The starting design is a 75-residue helical minibinder that lays its first two helices and their connecting loop against Immunity protein 50 from Pseudomonas.

Target sequence: MQYWNDLEGSTFFSMVFSNRIEIGEIKLFSIDIDINQSLVTMAFDIREVPDKPPRKWQSAQYNACRIGITCSEVENITIKNLPTTTPLKLTILENGLRFKVTAISENSAIEFTTSFLSLRDPTVYLTQNPF

Starting design: MKYEEKLNPKDKEIYRRFVYLMKRANREREENYKEFGLKLPPLDKKSFLKYFKKQLPNVKDYDELLEEFIKEIAK

Binder helix 1 supplies most of the interface, packing against target Phe12, Leu39 and Phe116 and forming salt bridges with target Glu73 and Arg120. Helix 2 reaches target Glu8, Leu97 and Ser115. All structures and binding outcomes here are computed, not measured. Every change is to the binder, and each variant is built on and compared with the current lead, initially this design.

What happens with Ser47→Ala, where the helix 2 serine hydrogen-bonds to target Glu8?

Prediction: The variant ranks higher and becomes the current lead. Ala47 makes no stable contact, but binder Arg29 gains a salt bridge with target Glu8, and binder Asn32 a hydrogen bond to target Asp121. Removing the hydroxyl may free the glutamate for a charged partner.

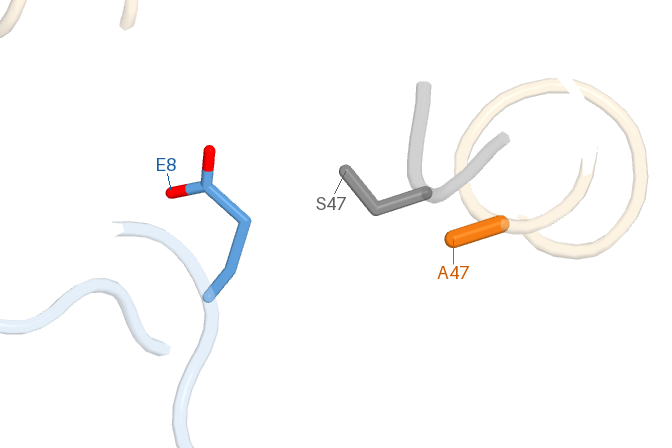
Ser47→Ala beside target Glu8, with the old side chain gray, the new one orange and target residues blue. These views use one predicted model apiece and draw its polar contacts as dashes; the discussion ignores those that don't recur across predictions.

How does Glu35→Asp + Lys54→Val fare? Glu35, in helix 1, hydrogen-bonds through its backbone to target Lys56; Lys54, in helix 2, pairs with target Glu94 and touches target Leu97.

Prediction: It comes out behind. Asp35 forms a salt bridge with target Lys56, and Val54 still touches target Leu97. Losing the lysine's charge may be the cost, although binder Lys50 takes over the pairing with target Glu94.

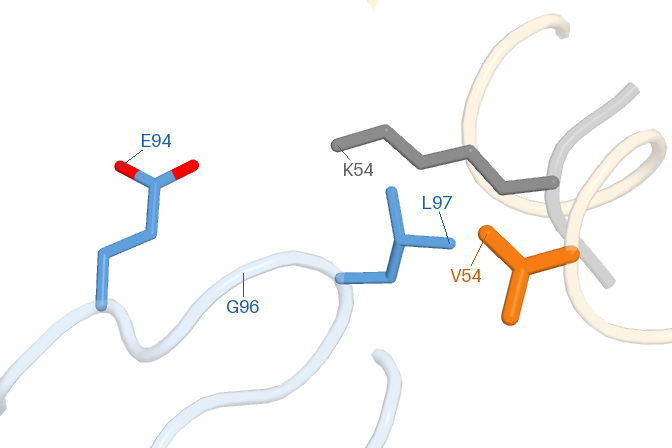
Lys54→Val with target Glu94, Gly96 and Leu97.

What about Arg17→Ser + Met22→His + Arg29→Tyr + Asn32→Trp, all in helix 1? Arg17 and Arg29 form salt bridges with target Glu73 and Glu8 respectively, Met22 touches target Phe116, and Asn32 hydrogen-bonds to target Asp121.

Prediction: The variant is far inferior by the score, with no reliable placement on the target. Lost charge pairing is a plausible cause, but no single change can be blamed.

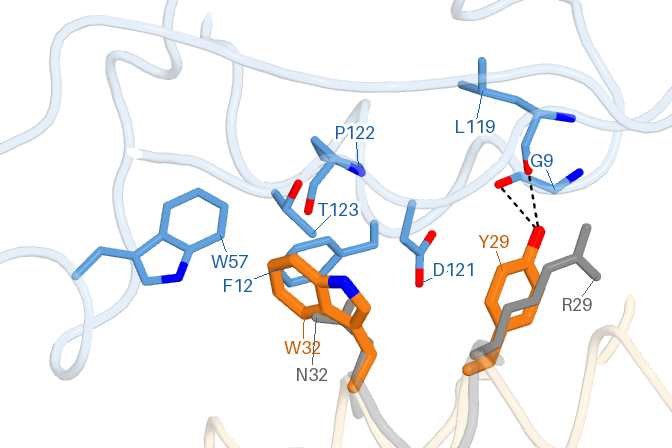
Arg29→Tyr and Asn32→Trp near target Gly9, Phe12, Leu119 and Asp121.

Where does Arg29→Ala + Asn32→Arg + Phe36→Asn + Gln55→Phe rank? Besides the polar contacts of Arg29 and Asn32, this involves Phe36, nestled against target Phe12, Pro54, Lys56 and Trp57, and Gln55, which hydrogen-bonds to the backbone of target Leu97.

Prediction: It ranks far lower, and its binding geometry is uncertain. A small, polar asparagine may suit that largely nonpolar patch poorly, though the other changes could matter as much.

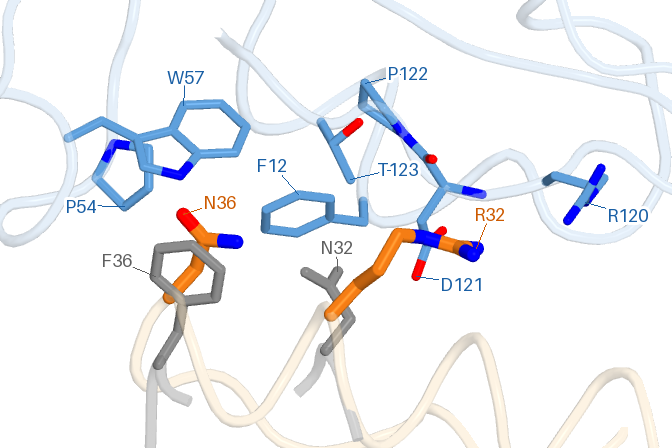
Phe36→Asn and Asn32→Arg, overlaid on the earlier design's pose, near target Phe12, Trp57 and Asp121.

What does Glu35→Asp do alone, shortening the residue whose backbone bonds to target Lys56?

Prediction: Predicted binding is essentially unchanged, so the current lead stays. A salt bridge with target Lys56 replaces the backbone bond, apparently an even trade. This points to Lys54→Val as the likelier cause of the earlier pair's decline.

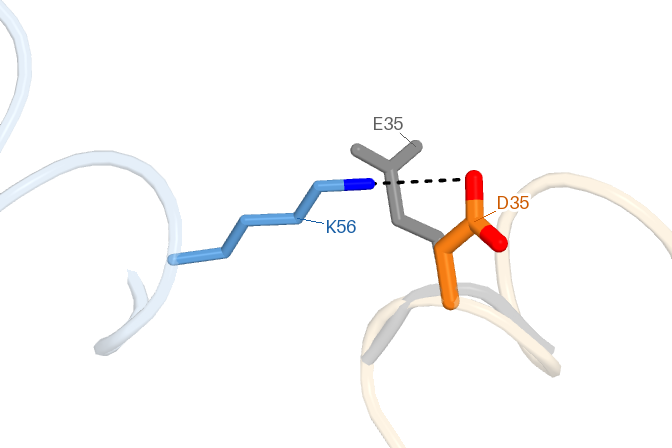
Glu35→Asp beside target Lys56.

What follows from Arg17→His, where the arginine rests on target Gln37 and pairs with target Glu73?

Prediction: The predicted effect is strongly negative, and no dependable pose emerges. Histidine is shorter and mostly neutral, so it probably cannot sustain the salt bridge.

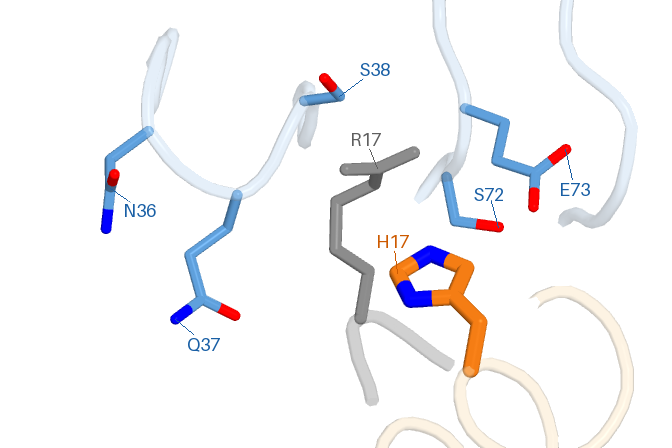
Arg17→His with target Gln37, Ser38 and Glu73.

And Arg17→Tyr + Gln55→Leu, replacing that same arginine and the helix 2 glutamine that contacts target Leu97 and Ser115?

Prediction: This pair falls far behind, without a convincing docked arrangement. Like serine and histidine, tyrosine lacks arginine's dependable positive charge, which suggests a shared cause; leucine also cannot make glutamine's side-chain hydrogen bond.

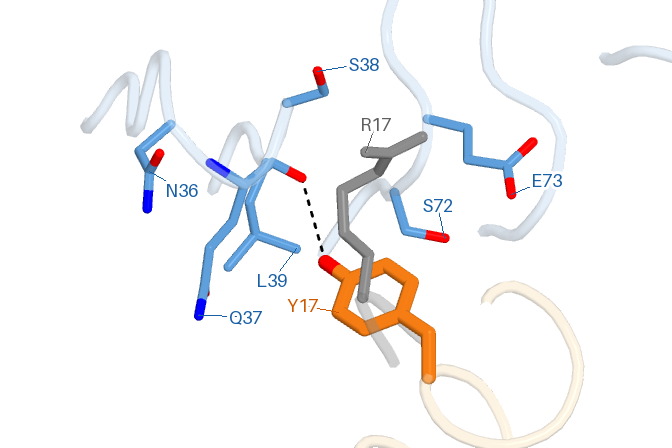
Arg17→Tyr with target Gln37, Leu39 and Glu73.

How does helix 1 respond to Phe18→Glu + Arg24→Lys? Phe18 lies against target Phe116, and Arg24 hydrogen-bonds to target Thr41.

Prediction: Predicted binding is sharply reduced, and the binder's position is unresolved. A carboxylate beside an aromatic face may be costly, as may lysine's shorter reach.

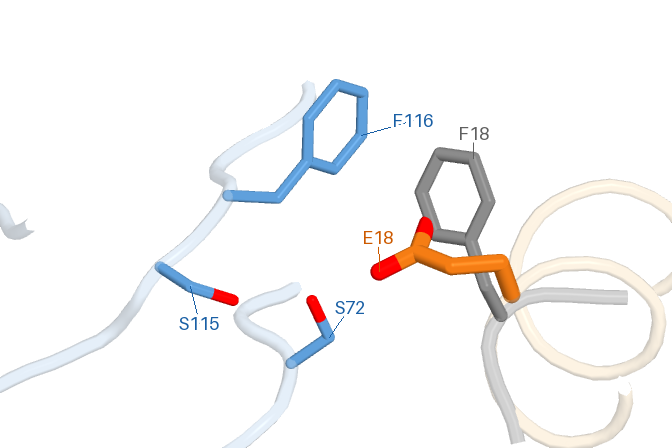
Phe18→Glu, overlaid on the earlier design's pose, near target Ser72, Ser115 and Phe116.

What comes of Tyr20→Gln, where the helix 1 ring leans on target Gln37?

Prediction: The variant ranks much lower. Gln20 finds no lasting contact, and binder Arg24 loses its hydrogen bond to target Thr41. The broad ring may both supply packing and steady its neighbor.

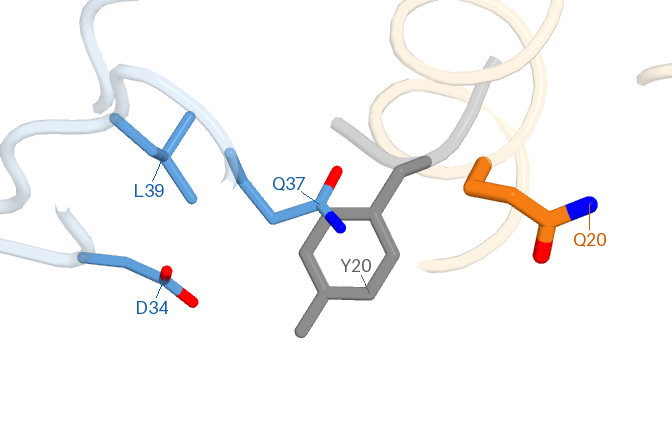
Tyr20→Gln with target Asp34, Gln37 and Leu39.

What is the effect of Glu28→Trp, at the helix 1 glutamate paired with target Arg120?

Prediction: The predicted effect is large and negative, leaving no trustworthy model of the complex. Tryptophan can stack against arginine, but here it probably cannot replace an opposite charge, and its bulk may not fit.

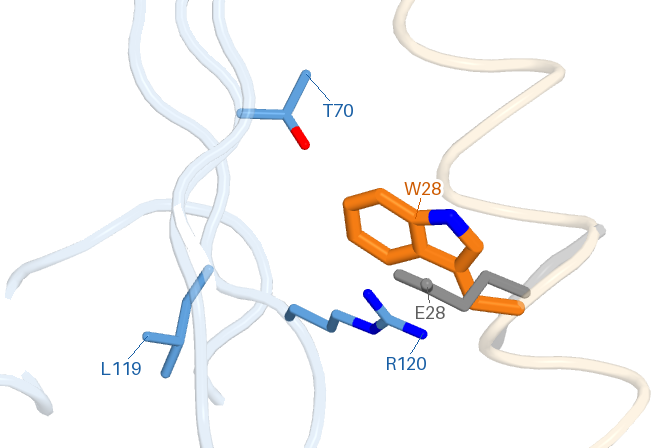
Glu28→Trp with target Thr70, Leu119 and Arg120.

How does Asn32→Met compare, given that the asparagine touches target Phe12 and hydrogen-bonds to target Asp121?

Prediction: It comes out far behind and cannot be placed with confidence. Methionine's side chain donates no hydrogen bond, so it likely leaves the target's aspartate unsatisfied.

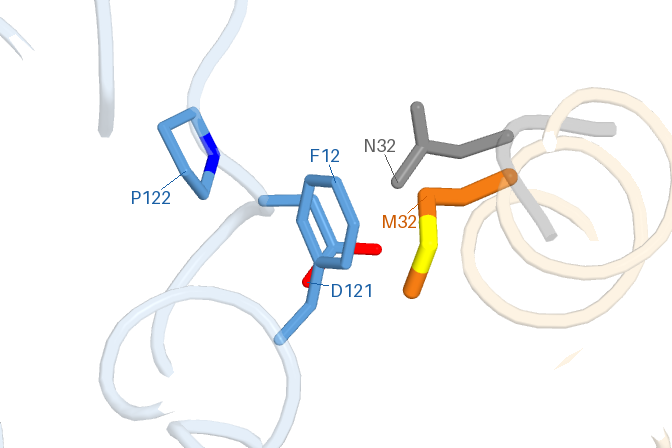
Asn32→Met, overlaid on the earlier design's pose, near target Phe12, Asp121 and Pro122.

What about Phe18→Ser + Tyr20→Gln + Arg24→Tyr + Glu35→Gln? The original residues contact target Phe116, Gln37, Thr41 and Lys56, respectively.

Prediction: By the score, this variant is greatly inferior. Gln35 rests against target Lys56, but the other new side chains make no consistent contact. Tyr20→Gln is very damaging alone, so it could account for much of the drop.

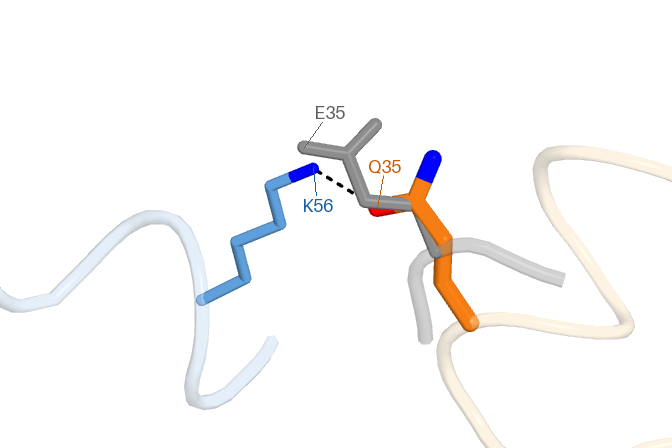
Glu35→Gln beside target Lys56.

Where does Leu21→Ala + Leu38→Gly + Tyr51→Phe + Ile73→Val land? Leu21, in helix 1, touches target Leu39, Thr70, Ser72 and Phe116; loop residue Leu38 touches target Phe12 and Met15. Tyr51, in helix 2, hydrogen-bonds to target Ser115 and meets target Phe116, while Ile73, in helix 3, has no regular target partner.

Prediction: Predicted binding is improved, and all four changes carry forward. Ala21 retains only target Leu39, Phe51 sits against target Glu73, Ser115 and Phe116, and Gly38 and Val73 make no stable contact. Binder Arg24 gains a salt bridge with target Asp32, while binder Arg29 loses its own with target Glu8. Smaller side chains may let the helices settle differently, but the credit cannot be divided.

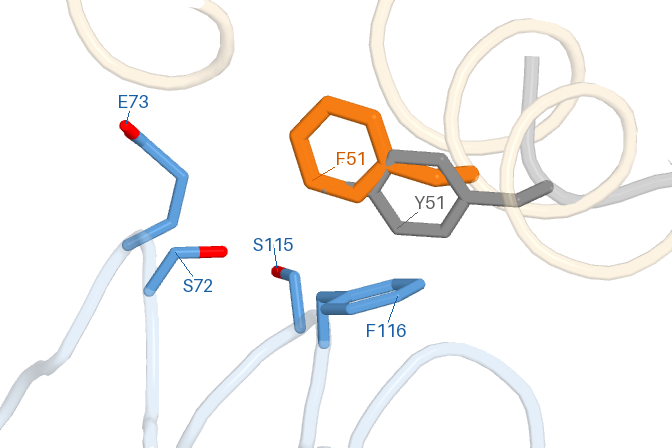
Tyr51→Phe with target Ser72, Glu73, Ser115 and Phe116.

What results from Glu28→Arg + Phe36→Asn? Glu28 still pairs with target Arg120, and Phe36 now touches target Phe12, Met15 and Pro54.

Prediction: The pair ranks far lower, with no credible binding pose. Arg28 would face a like charge and Asn36 would give up aromatic packing; either could explain the fall.

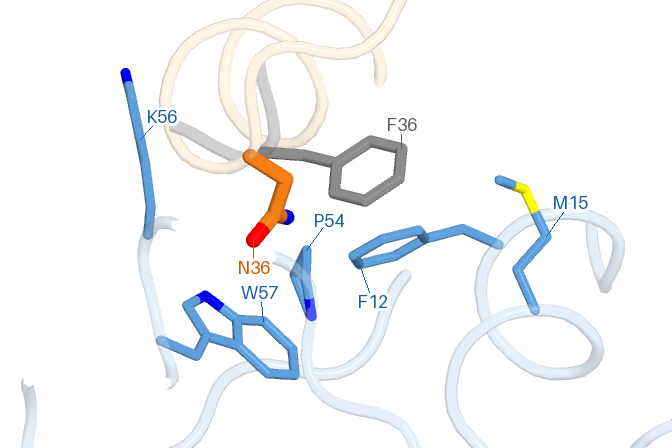
Phe36→Asn, overlaid on the earlier design's pose, near target Phe12, Met15 and Pro54.

How does Ala47→Tyr fare, now that the alanine touches target Glu8 and Phe116?

Prediction: It ranks about level, and alanine stays. Tyr47 touches only target Glu8; binder Arg17 gains a hydrogen bond to target Ser38, while binder Ala21 loses target Leu39. Gains and losses seem to cancel.

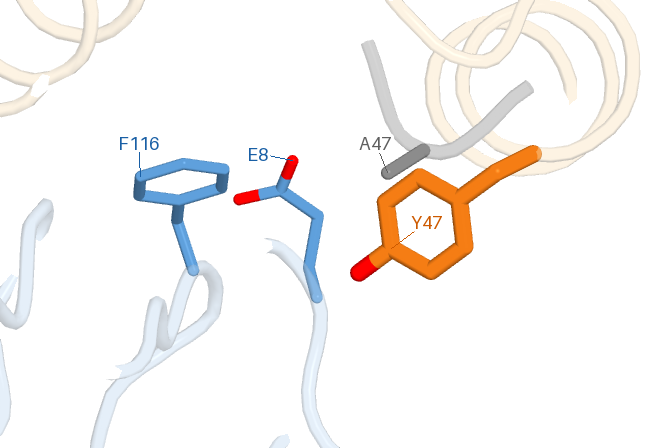
Ala47→Tyr with target Glu8 and Phe116.

What does Phe18→Ser do by itself, where the ring meets target Phe116?

Prediction: Predicted binding is reduced. Ser18 has no persistent contact, and binder Met22 also parts from target Phe116. As the glutamate variant also suggests, this spot seems to prefer a large nonpolar side chain.

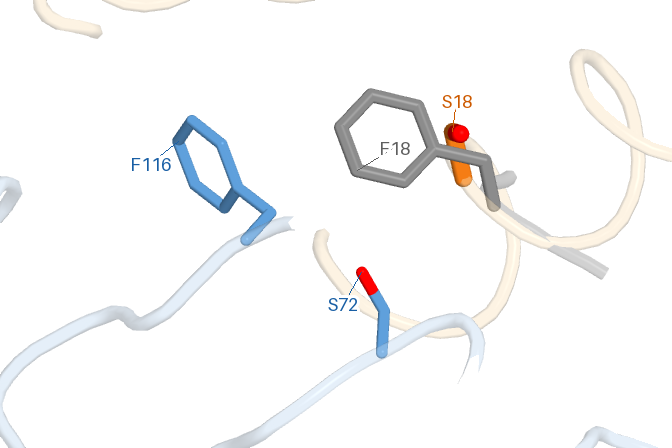
Phe18→Ser with target Ser72 and Phe116.

What happens with Asn26→His + Glu30→Lys, at helix 1 positions with no regular target contact?

Prediction: The variant is superior by the score and becomes the current lead. Neither new residue steadily engages the target, but nearby binder Arg29 gains a salt bridge with target Asp121 and hydrogen bonds to the backbones of target Gly9 and Leu119. The effect may be indirect, through that arginine or a more positive overall charge; the contacts do not show which change matters.

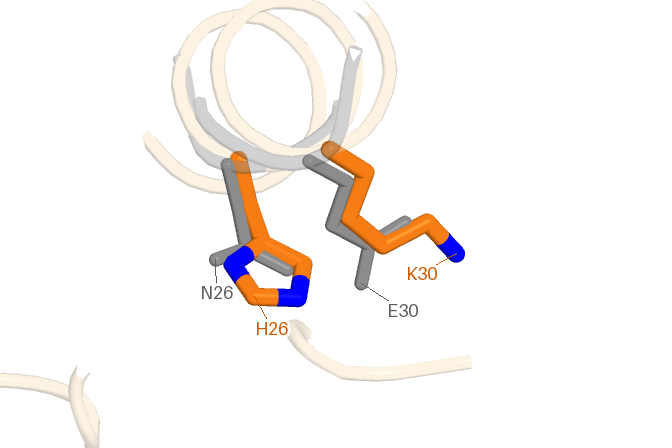
Asn26→His and Glu30→Lys, with no target residue close enough to draw.

This current lead is the best design overall, ranking far above the start with a confidently predicted interface. It carries Leu21→Ala + Asn26→His + Glu30→Lys + Leu38→Gly + Ser47→Ala + Tyr51→Phe + Ile73→Val.

Final design: MKYEEKLNPKDKEIYRRFVYAMKRAHRERKENYKEFGGKLPPLDKKAFLKFFKKQLPNVKDYDELLEEFIKEVAK

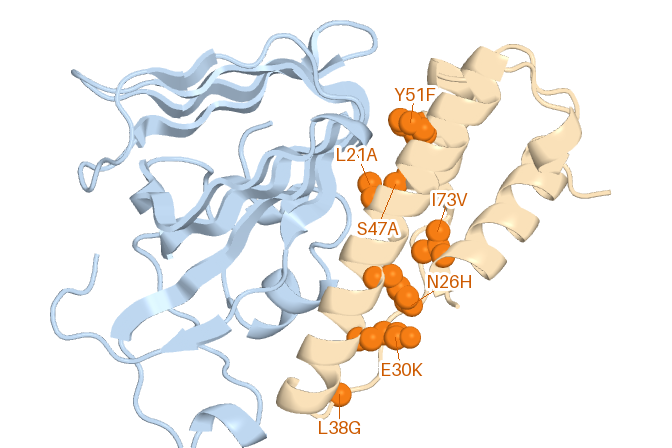
The final complex, with the target pale blue, the binder pale orange and side chains that differ from the start as orange spheres.

For this target, the predictions favor nonpolar packing flanked by complementary charges. Binder Phe18, Met22, Phe48 and Phe51 gather around target Phe116; binder Tyr20 covers target Gln37 and Leu39; and binder Tyr33 and Phe36 meet target Phe12. The binder's Arg17, Arg24 and Arg29 pair with target Glu73, Asp32 and Asp121 respectively, its Lys50 and Lys54 with target Glu94, and its Glu28 with target Arg120.

Within the binder, single changes argue for keeping arginine at 17, aromatic rings at 18 and 20, an acid at 28 and a polar asparagine at 32, although that asparagine has no steady contact in the final model. Position 35 accepts either acid, and position 47 alanine or tyrosine. The predictions disfavor swapping interface aromatics for polar residues, or removing the charges that face target Glu73 and Arg120.